# Minibinder interface with ribosomal protein bS16

The target was small ribosomal subunit protein bS16 from Planctomycetota.

Target sequence: MVRIRLKRMGRRHRPFYRINAIDKRQQRDGRVLENLGWYDPIARDESKQVSLKVDRIKHWLSVGAQPSDTVADLLAKHDVIDPEKRAAQRRARVAGKIEKQEAERRAAEEKARADAEAQAKAAAEAAASAGGDAAAEEPGGDG

Starting binder: DVEEVLRIFREEGEKYGIDLLDLEVLFEILAKKYSPKEAVKRIIEYIYRNYRRSRPFRVLLRIVERVYRRLAAQ

Predicted structure:
Amino acid sequence: MVRIRLKRMGRRHRPFYRINAIDKRQQRDGRVLENLGWYDPIARDESKQVSLKVDRIKHWLSVGAQPSDTVADLLAKHDVIDPEKRAAQRRARVAGKIEKQEAERRAAEEKARADAEAQAKAAAEAAASAGGDAAAEEPGGDG
Amino acid sequence: DVEEVLRIFREEGEKYGIDLLDLEVLFEILAKKYSPKEAVKRIIEYIYRNYRRSRPFRVLLRIVERVYRRLAAQ
């Protein structure tokens, strides 16, 4: 699997990033396949904040490379990928996460209800036993 | 109100210079099933699950808790 991600570089107090295509398929730390540009978030001129090898980036995307969220946002900001498609992708991811959270909540509530019913049943049986023991003890205690 | 909550998210996003698209999406989804107050409670949980180690975590919590307090005061 090829991914496109930022690698932080630069001087102390001045972050600077390289944009790399990385092969993650069988390698723990991922091997850099190609440098695709750089990103300088502190550049004074916004037009010089980034350098993108657009044709190379589009090539890697066409063969299934997966950009990180930060790279995807950067590419959308510079119209390398469709900004509306990227926003829809973000919306879909958020929707999936909240649906998972809600499903887990429903499952936990069902389990808690089942546990409460079991505890109530056990408490009722214990109370019935204690009441029966009290009655049996009273007749037997006189002896 | 649904529109009031979305307006607050947009205003706070501009104030802190952060992108609150995720919070707006969450509220739009949850408000279809829950009251605005209950929807915001679930968003707070979402923030703890998904943003706990993120840079804007405390700002996001502050925004959403402010909205929750306004809804609870109604």
């Amino acid at each position: 699997m090829v991914r496109i991600r930022l690698k932080r570089m630069g001087r102390r107090h001045r972050p600077f990033y390289r944009i790399n295509a990385i092969d993650k398929r069988q390698q723990r730390d991922g091997r850099v396949l190609e440098n695709l540009g750089w990103y300088d978030p502190i550049a004074r001129d916004e037009s010089k904040q980034v350098s993108l090898k657009v044709d190379r980036i589009k090539h890697w995307l066409s063969v299934g490379a997966q950009p990180s969220d930060t790279v995807a946002d950067l590419l959308a900001k510079h119209d390398v990928i469709d900004p509306e498609k990227r926003a829809a992708q973000r919306r879909a991811r958020v929707a999936g996460k909240i649906e998972k959270q809600e499903a887990e909540r429903r499952a936990a509530e069902e389990k808690a209800r089942a546990d409460a019913e079991a505890q109530a049943k056990a408490a009722a049986e214990a109370a019935a036993s204690a009441g029966g023991d009290a009655a049996a003890e009273e007749p037997g205690g006189d002896g | 109100d649904v529109e009031e909550v979305l307006r607050i998210f947009r205003e706070e996003g501009e104030k802190y210079g952060i992108d609150l698209l995720d919070l707006e999406v969450l509220f739009e989804i949850l408000a279809k099933k829950y009251s605005p107050k209950e929807a915001v409670k679930r968003i707070i949980e979402y923030i703890y699950r998904n943003y706990r180690r993120s840079r804007p975590f405390r700002v996001l919590l502050r925004i959403v808790e402010r909205v929750y307090r306004r809804l609870a005061a109604q």

All structures and outcomes here were predicted by a structural model and, though plausible, have not been checked by experiment.

## The binder's third helix and the loop at position 19

Round 1 introduced p.Arg42Lys and p.Ile43Leu into the binder. Arg42 had engaged target Gln101, Glu102 and Arg105, while Ile43 had no stable partner. The modelled interface deteriorated sharply, and both mutations were dropped. No reliable binding pose emerged, leaving no contacts to explain why such conservative changes mattered.

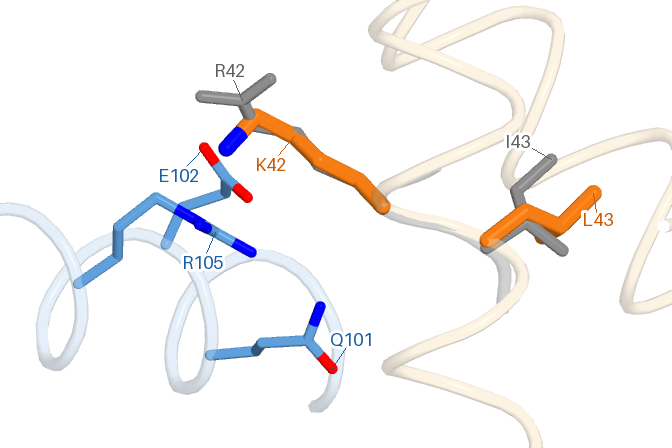
p.Arg42Lys and p.Ile43Leu on the earlier pose, with old side chains gray, new ones orange, and target Gln101, Glu102 and Arg105 blue. These views use one predicted model apiece and draw its polar contacts as dashes; the discussion ignores those that don't recur across predictions.

Round 2 paired p.Glu14Arg with p.Asp19Asn. Glu14 had made no lasting contact, and Asp19 had formed a salt bridge with target Arg90. The modelled interface improved, making this the working design. Arg14 also lacked a partner, but Asn19 hydrogen-bonded to target Asp73. A neutral amide may suit a spot within reach of both charges.

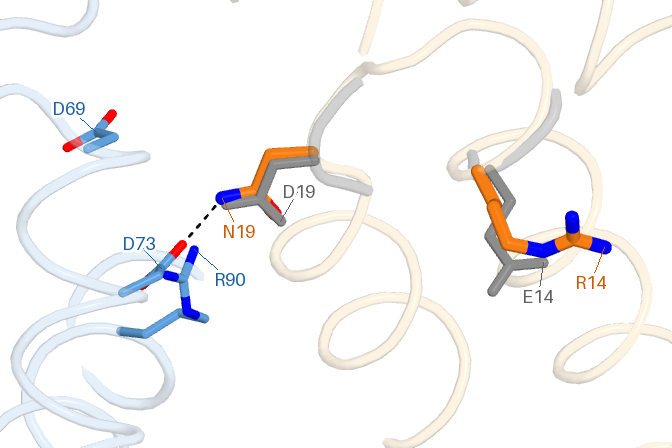
p.Asp19Asn and p.Glu14Arg with target Asp69, Asp73 and Arg90.

Round 3 combined p.Tyr16Glu, p.Leu30Tyr and p.Glu45Arg. Tyr16 had no steady contact, Leu30 lay against target Ile98, and Glu45 touched target Gln101 and paired with Arg105. The modelled interface deteriorated, and the set was discarded. Glu16 found no partner and Tyr30 still reached Ile98, but Arg45 put a positive charge beside Arg105, probably turning attraction into repulsion.

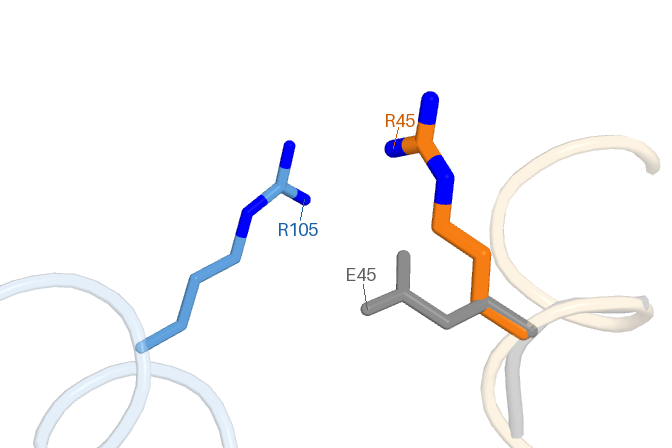
p.Glu45Arg beside target Arg105.

Round 4 tested p.Arg49Trp and p.Asn50Glu. Arg49 had rested on target Gln101 and paired with Glu104, while Asn50 grazed target Lys97. The modelled interface deteriorated, so the working design stood. Trp49 lay against Gln101 and Glu104, and Glu50 only brushed Lys97. Losing the salt bridge, along with hydrogen bonds from binder Tyr34 and Arg42, may have been the cost.

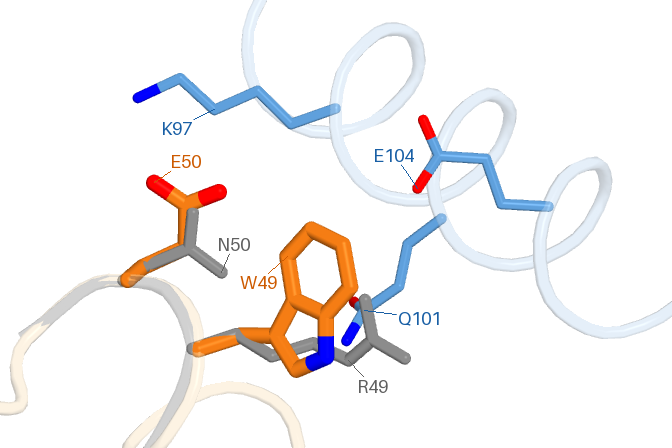
p.Arg49Trp and p.Asn50Glu near target Lys97, Gln101 and Glu104.

## Two binder helices along the target's long helix

Round 5 repeated p.Arg49Trp and p.Asn50Glu and added p.Val25Thr, at a helix 2 valine that had packed against target Arg90, Arg91 and Val94. The modelled interface improved, and all three mutations entered the working design. Thr25 kept those neighbours, Trp49 rested on target Gln101, and Glu50 now formed a salt bridge with target Lys97. Only Thr25 distinguished this variant from the previous one, so it made the difference, perhaps because a hydroxyl suits the flanking arginines.

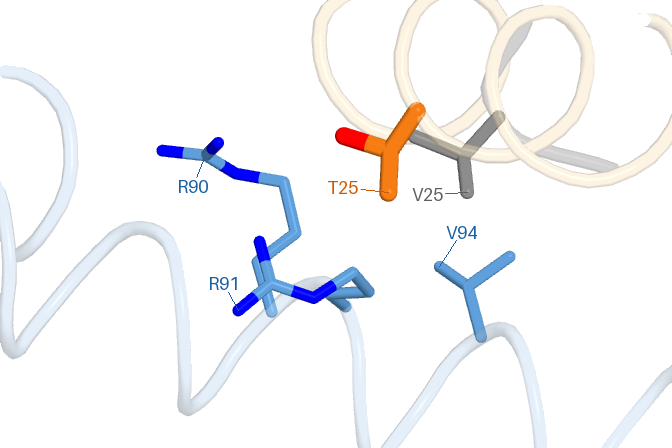
p.Val25Thr among target Arg90, Arg91 and Val94.

In round 6 the mutations were p.Lys33Tyr, p.Tyr46Asn and p.Trp49Pro. The old residues had, respectively, grazed target Glu102, packed against Lys97 and rested on Gln101. A large deterioration of the modelled interface ruled the set out. Tyr33 had no partner, Asn46 made a backbone hydrogen bond to Gln101, and Pro49 hardly reached it. Removing two aromatic rings probably cost packing, and proline may have distorted helix 3.

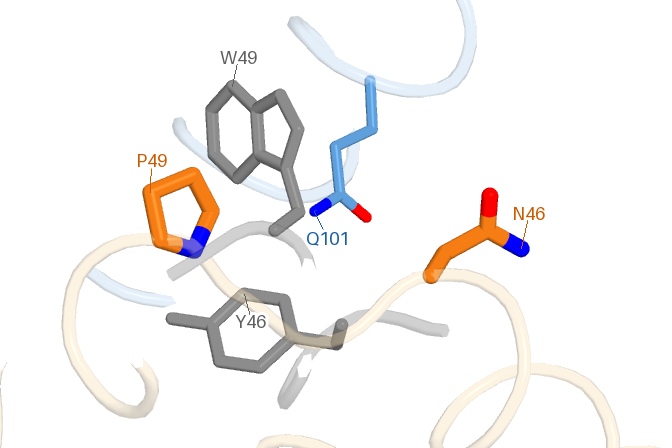
p.Tyr46Asn and p.Trp49Pro near target Gln101.

Round 7 brought p.Arg14Lys, p.Tyr16Trp and p.Asp22Ile. Arg14 and Tyr16 had skimmed the target loop around Ile42. Asp22 had paired with target Arg93 and touched Val94, though it sat near the like-charged Asp73. The modelled interface deteriorated markedly, and nothing was kept. Lys14 and Trp16 remained peripheral, while Ile22 retained only Val94. The lost salt bridge was a likely contributor.

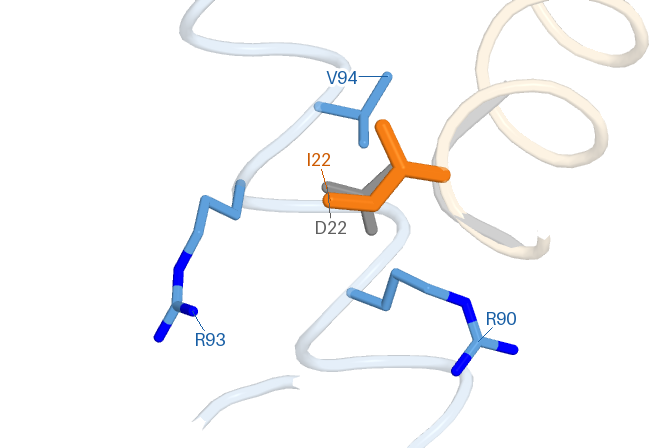
p.Asp22Ile with target Arg90, Arg93 and Val94.

Round 8 restored three starting residues through p.Arg14Glu, p.Asn19Asp and p.Trp49Arg. Arg14 had brushed the target's Pro41 loop, Asn19 had bonded to target Asp73, and Trp49 had lain on target Gln101. The modelled interface deteriorated, and the reversions were dropped. The binder shifted: Glu14 had no partner, Asp19 paired with target Arg90, and Arg49 with target Glu104. Binder Leu21 left Asp73 and Asp22 left target Arg93, suggesting a poorer seating of helix 2.

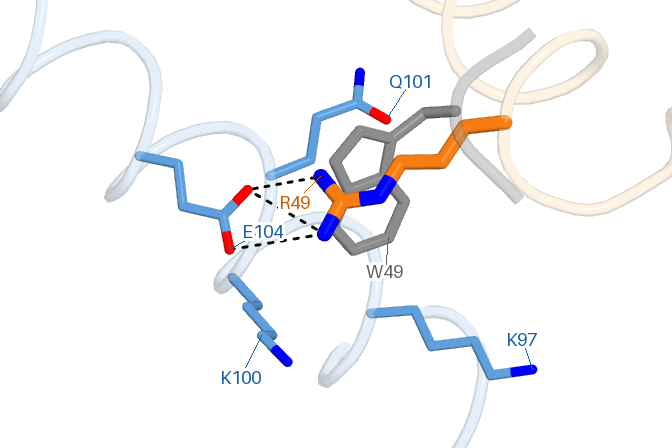
p.Trp49Arg with target Lys97, Lys100, Gln101 and Glu104.

Round 9 combined p.Lys15Arg, p.Leu26Ala and p.Trp49Arg. Lys15 had grazed target Ile42, Leu26 had packed against target Val94 and Ile98, and Trp49 against Gln101. The modelled interface improved, and this became the working design. Arg15 stayed peripheral, while Arg49 touched Gln101 and paired with target Glu104 despite nearby Lys100. Ala26 touched only Ile98, but binder Ile29 gained Val94 and Ile98, and Leu30 gained Ile98. The smaller residue may have let helix 2 settle closer, though its effect was not isolated.

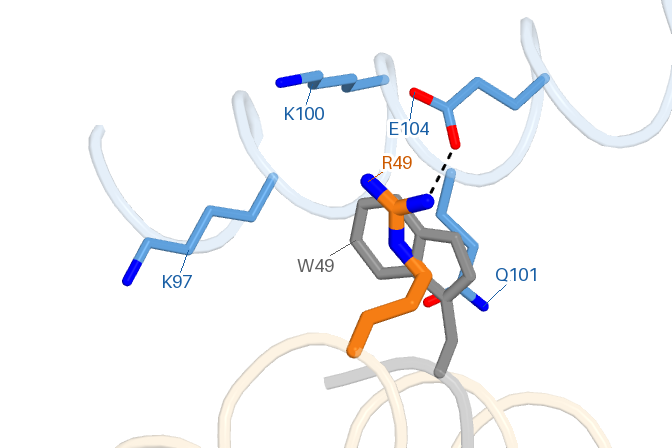
p.Trp49Arg alongside target Lys97, Lys100, Gln101 and Glu104.

Round 10 tried p.Arg14Gln, p.Leu21Ile and p.Arg49Ser. Arg14 had skimmed target Pro41 and Ile42, Leu21 had packed against target Asp73 and Arg90, and Arg49 had engaged target Gln101 and Glu104. The modelled interface deteriorated steeply, and the variant was set aside. Gln14 remained marginal and Ile21 kept both neighbours, but Ser49 scarcely touched Gln101, probably being too short. Binder Thr25 also lost a hydrogen bond that it made to Arg90 in the working design.

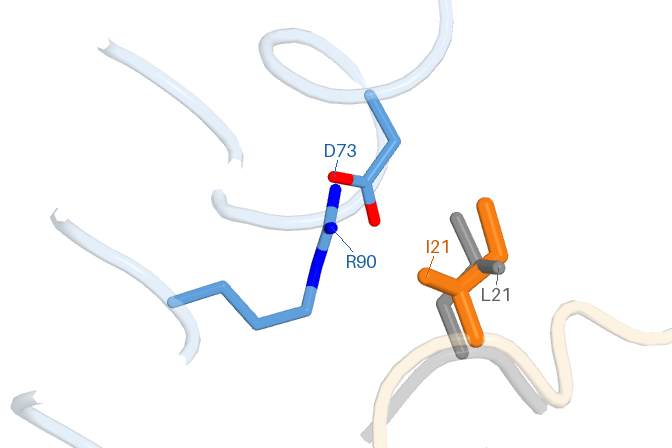
p.Leu21Ile against target Asp73 and Arg90.

Round 11 made p.Thr25Ile and p.Arg55Val. Thr25 had bonded to target Arg90 and touched Arg91 and Val94, while Arg55 lay against target Arg8 despite their like charges. The modelled interface deteriorated greatly, so neither was retained. Ile25 packed against the same residues without the hydrogen bond, and Val55 lost touch with the target. New salt bridges elsewhere did not compensate, consistent with a preference for a small polar residue at position 25.

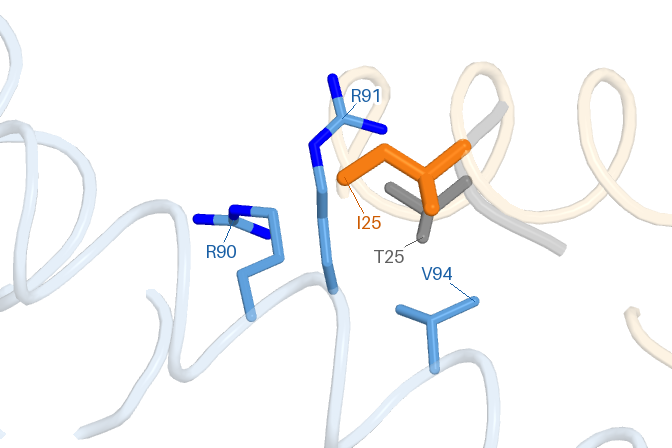
p.Thr25Ile among target Arg90, Arg91 and Val94.

## The binder's loops and the patch around target Ile98

Round 12 introduced p.Gly17Asp, p.Leu30Met and p.Glu50Tyr. Binder Gly17 had skimmed target Pro15, Tyr17, Pro41 and Ile42, Leu30 had touched target Ile98, and Glu50 had paired with target Lys97. The modelled interface deteriorated, and the working design was unchanged. Asp17 packed against both prolines and bonded to Tyr17, Met30 kept Ile98, and Tyr50 bonded to the backbone of Lys97. These contacts may not have repaid the loss of the salt bridge and glycine's flexibility.

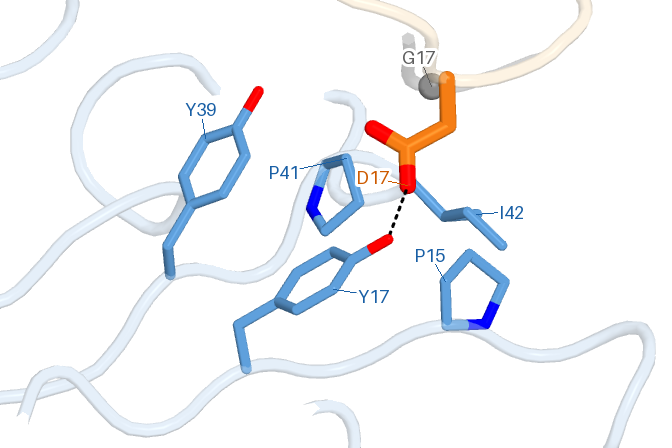
p.Gly17Asp near target Pro15, Tyr17, Pro41 and Ile42.

Round 13 joined p.Gly17Val, p.Leu30Val and p.Arg42Lys. Gly17 had bordered target Pro41, Leu30 had touched target Ile98, and Arg42 had engaged target Gln101 and Glu102. Again the modelled interface deteriorated, and the mutations were abandoned. Val17 packed against Pro41 and Val30 against Ile98. Lys42 kept the Glu102 salt bridge but lost the backbone hydrogen bond with Gln101, and binder Tyr34 let go of Glu102. Arginine may support this polar network better.

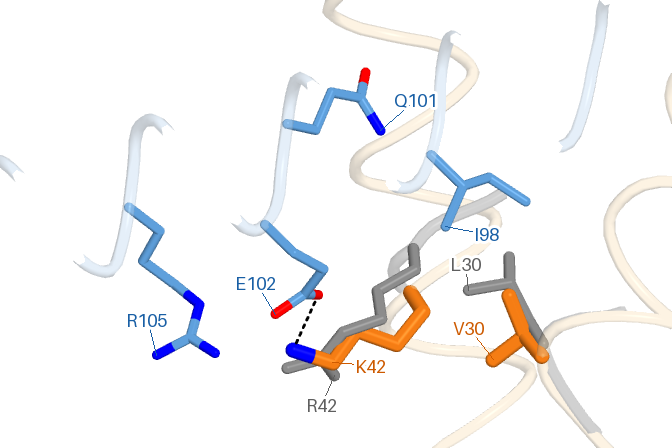
p.Arg42Lys and p.Leu30Val with target Ile98, Gln101, Glu102 and Arg105.

Round 14 applied p.Asn19Asp, p.Arg49Trp and p.Arg55Pro, whose old residues had engaged target Asp73, Gln101 with Glu104, and Arg8, respectively. The modelled interface deteriorated, and none was carried forward. Asp19 now faced the like-charged Asp73, Trp49 packed against Gln101 and Glu104 without a salt bridge, and Pro55 had no partner. Poorer charge matching was a plausible cause.

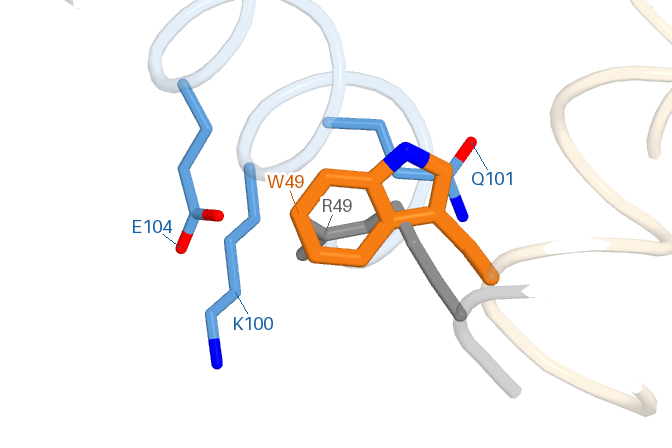
p.Arg49Trp near target Lys100, Gln101 and Glu104.

Round 15 comprised p.Ile29Val, p.Arg49Tyr and p.Glu50Lys. Ile29 had covered target Val94, Ala95 and Ile98, while Arg49 and Glu50 had paired with target Glu104 and Lys97. The modelled interface deteriorated severely, and the set was rejected. Val29 no longer reached Val94, Tyr49 touched only target Gln101, and Lys50 sat near target Arg93 and Lys97. Thinner packing, lost salt bridges and repulsion could all have contributed.

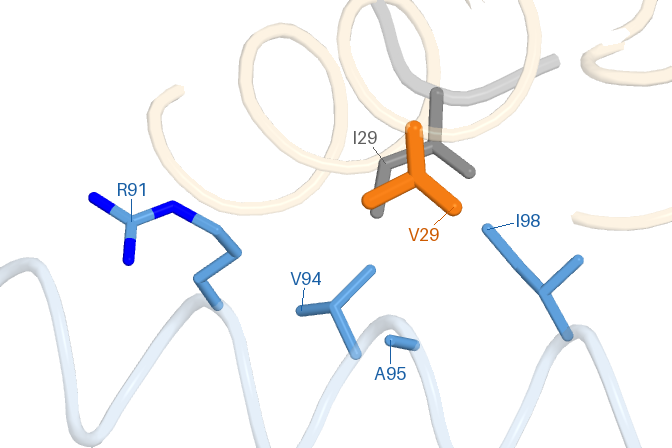
p.Ile29Val with target Arg91, Val94, Ala95 and Ile98.

Round 16 tested p.Thr25Gln, p.Ala26Leu and p.Glu50Asp. Thr25 had bonded to target Arg90, Ala26 had touched target Ile98, and Glu50 had both packed and paired with target Lys97. The modelled interface deteriorated substantially, so these were dropped. Gln25 lost Arg90, Leu26 added target Val94, and Asp50 kept only the salt bridge. Binder Tyr46 lost target Ile98 and Gln101, perhaps because bulkier residues on helix 2 displaced it.

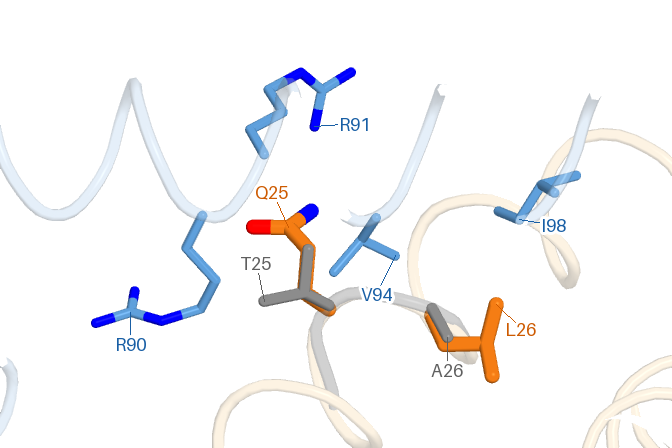
p.Thr25Gln and p.Ala26Leu with target Arg90, Arg91, Val94 and Ile98.

Round 17 combined p.Gly17Val, p.Ala26Asp and p.Tyr34Asn. Gly17 had skimmed the target's loops, Ala26 had touched target Ile98, and Tyr34 had bonded to target Glu102. The modelled interface deteriorated drastically, and the variant was discarded. With no dependable pose, contacts offered no explanation, although a charge against the hydrophobic Ile98 would be expected to cost binding.

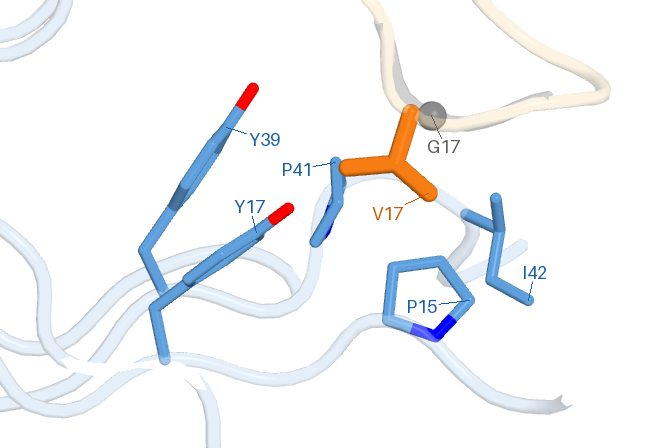
p.Gly17Val on the earlier pose, near target Pro15, Tyr17, Pro41 and Ile42.

Round 18 made only p.Asn19Asp and p.Arg49Trp, replacing the partners of target Asp73 and Glu104. The modelled interface deteriorated, and the working design stayed. Asp19 again faced Asp73, Trp49 packed without a salt bridge, and binder Arg42 and Tyr46 lost their backbone hydrogen bonds with target Gln101. This pair was therefore unfavourable even without the proline of round 14, probably through poorer charge matching.

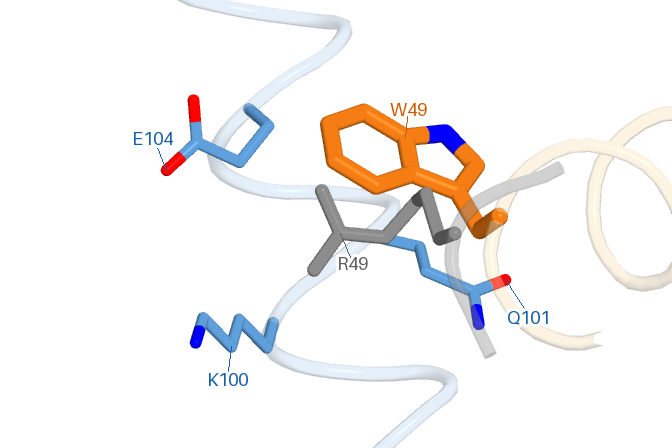
p.Arg49Trp beside target Lys100, Gln101 and Glu104.

## The interface as a whole

The best design came from round 9 and carried p.Glu14Arg, p.Lys15Arg, p.Asp19Asn, p.Val25Thr, p.Leu26Ala and p.Asn50Glu. Its modelled interface was confidently predicted and greatly improved over the start.

Final binder: DVEEVLRIFREEGRRYGINLLDLETAFEILAKKYSPKEAVKRIIEYIYREYRRSRPFRVLLRIVERVYRRLAAQ

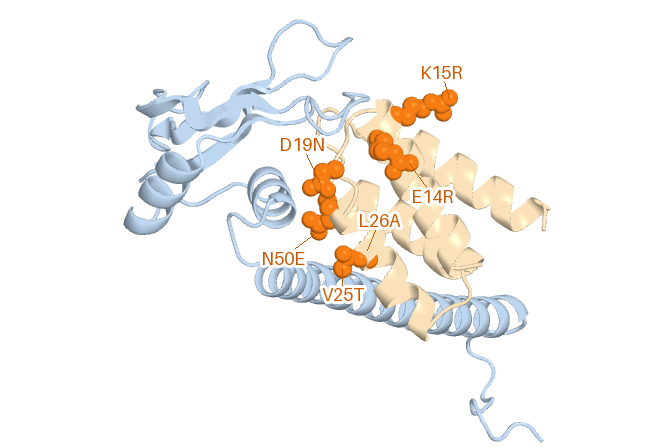
The final complex, with the target pale blue, the binder pale orange and side chains that differ from the start as orange spheres.

Because mutations came in groups, most preferences remained inferences. The predictions favoured covering target Val94, Ala95 and Ile98 with nonpolar binder residues: a small Ala26, the larger Ile29 and Leu30, and the ring of Tyr46. At one end of this patch, they favoured a neutral Asn19 for target Asp73, Leu21 against target Asp73 and Arg90, an acidic Asp22 for target Arg93, and a small, hydroxyl-bearing Thr25 for Arg90. At the other end, they favoured binder Tyr34 and Arg42 for target Glu102, Glu45 for target Arg105, Arg49 for target Glu104, and Glu50 for target Lys97.

The predictions argued against positive charges at binder positions 45 and 50, an acid at 19 or 26, larger side chains at 25, short residues at 46 and 49, and replacing Gly17. Overall, they favoured a compact hydrophobic centre bordered by well-matched charges and hydrogen bonds.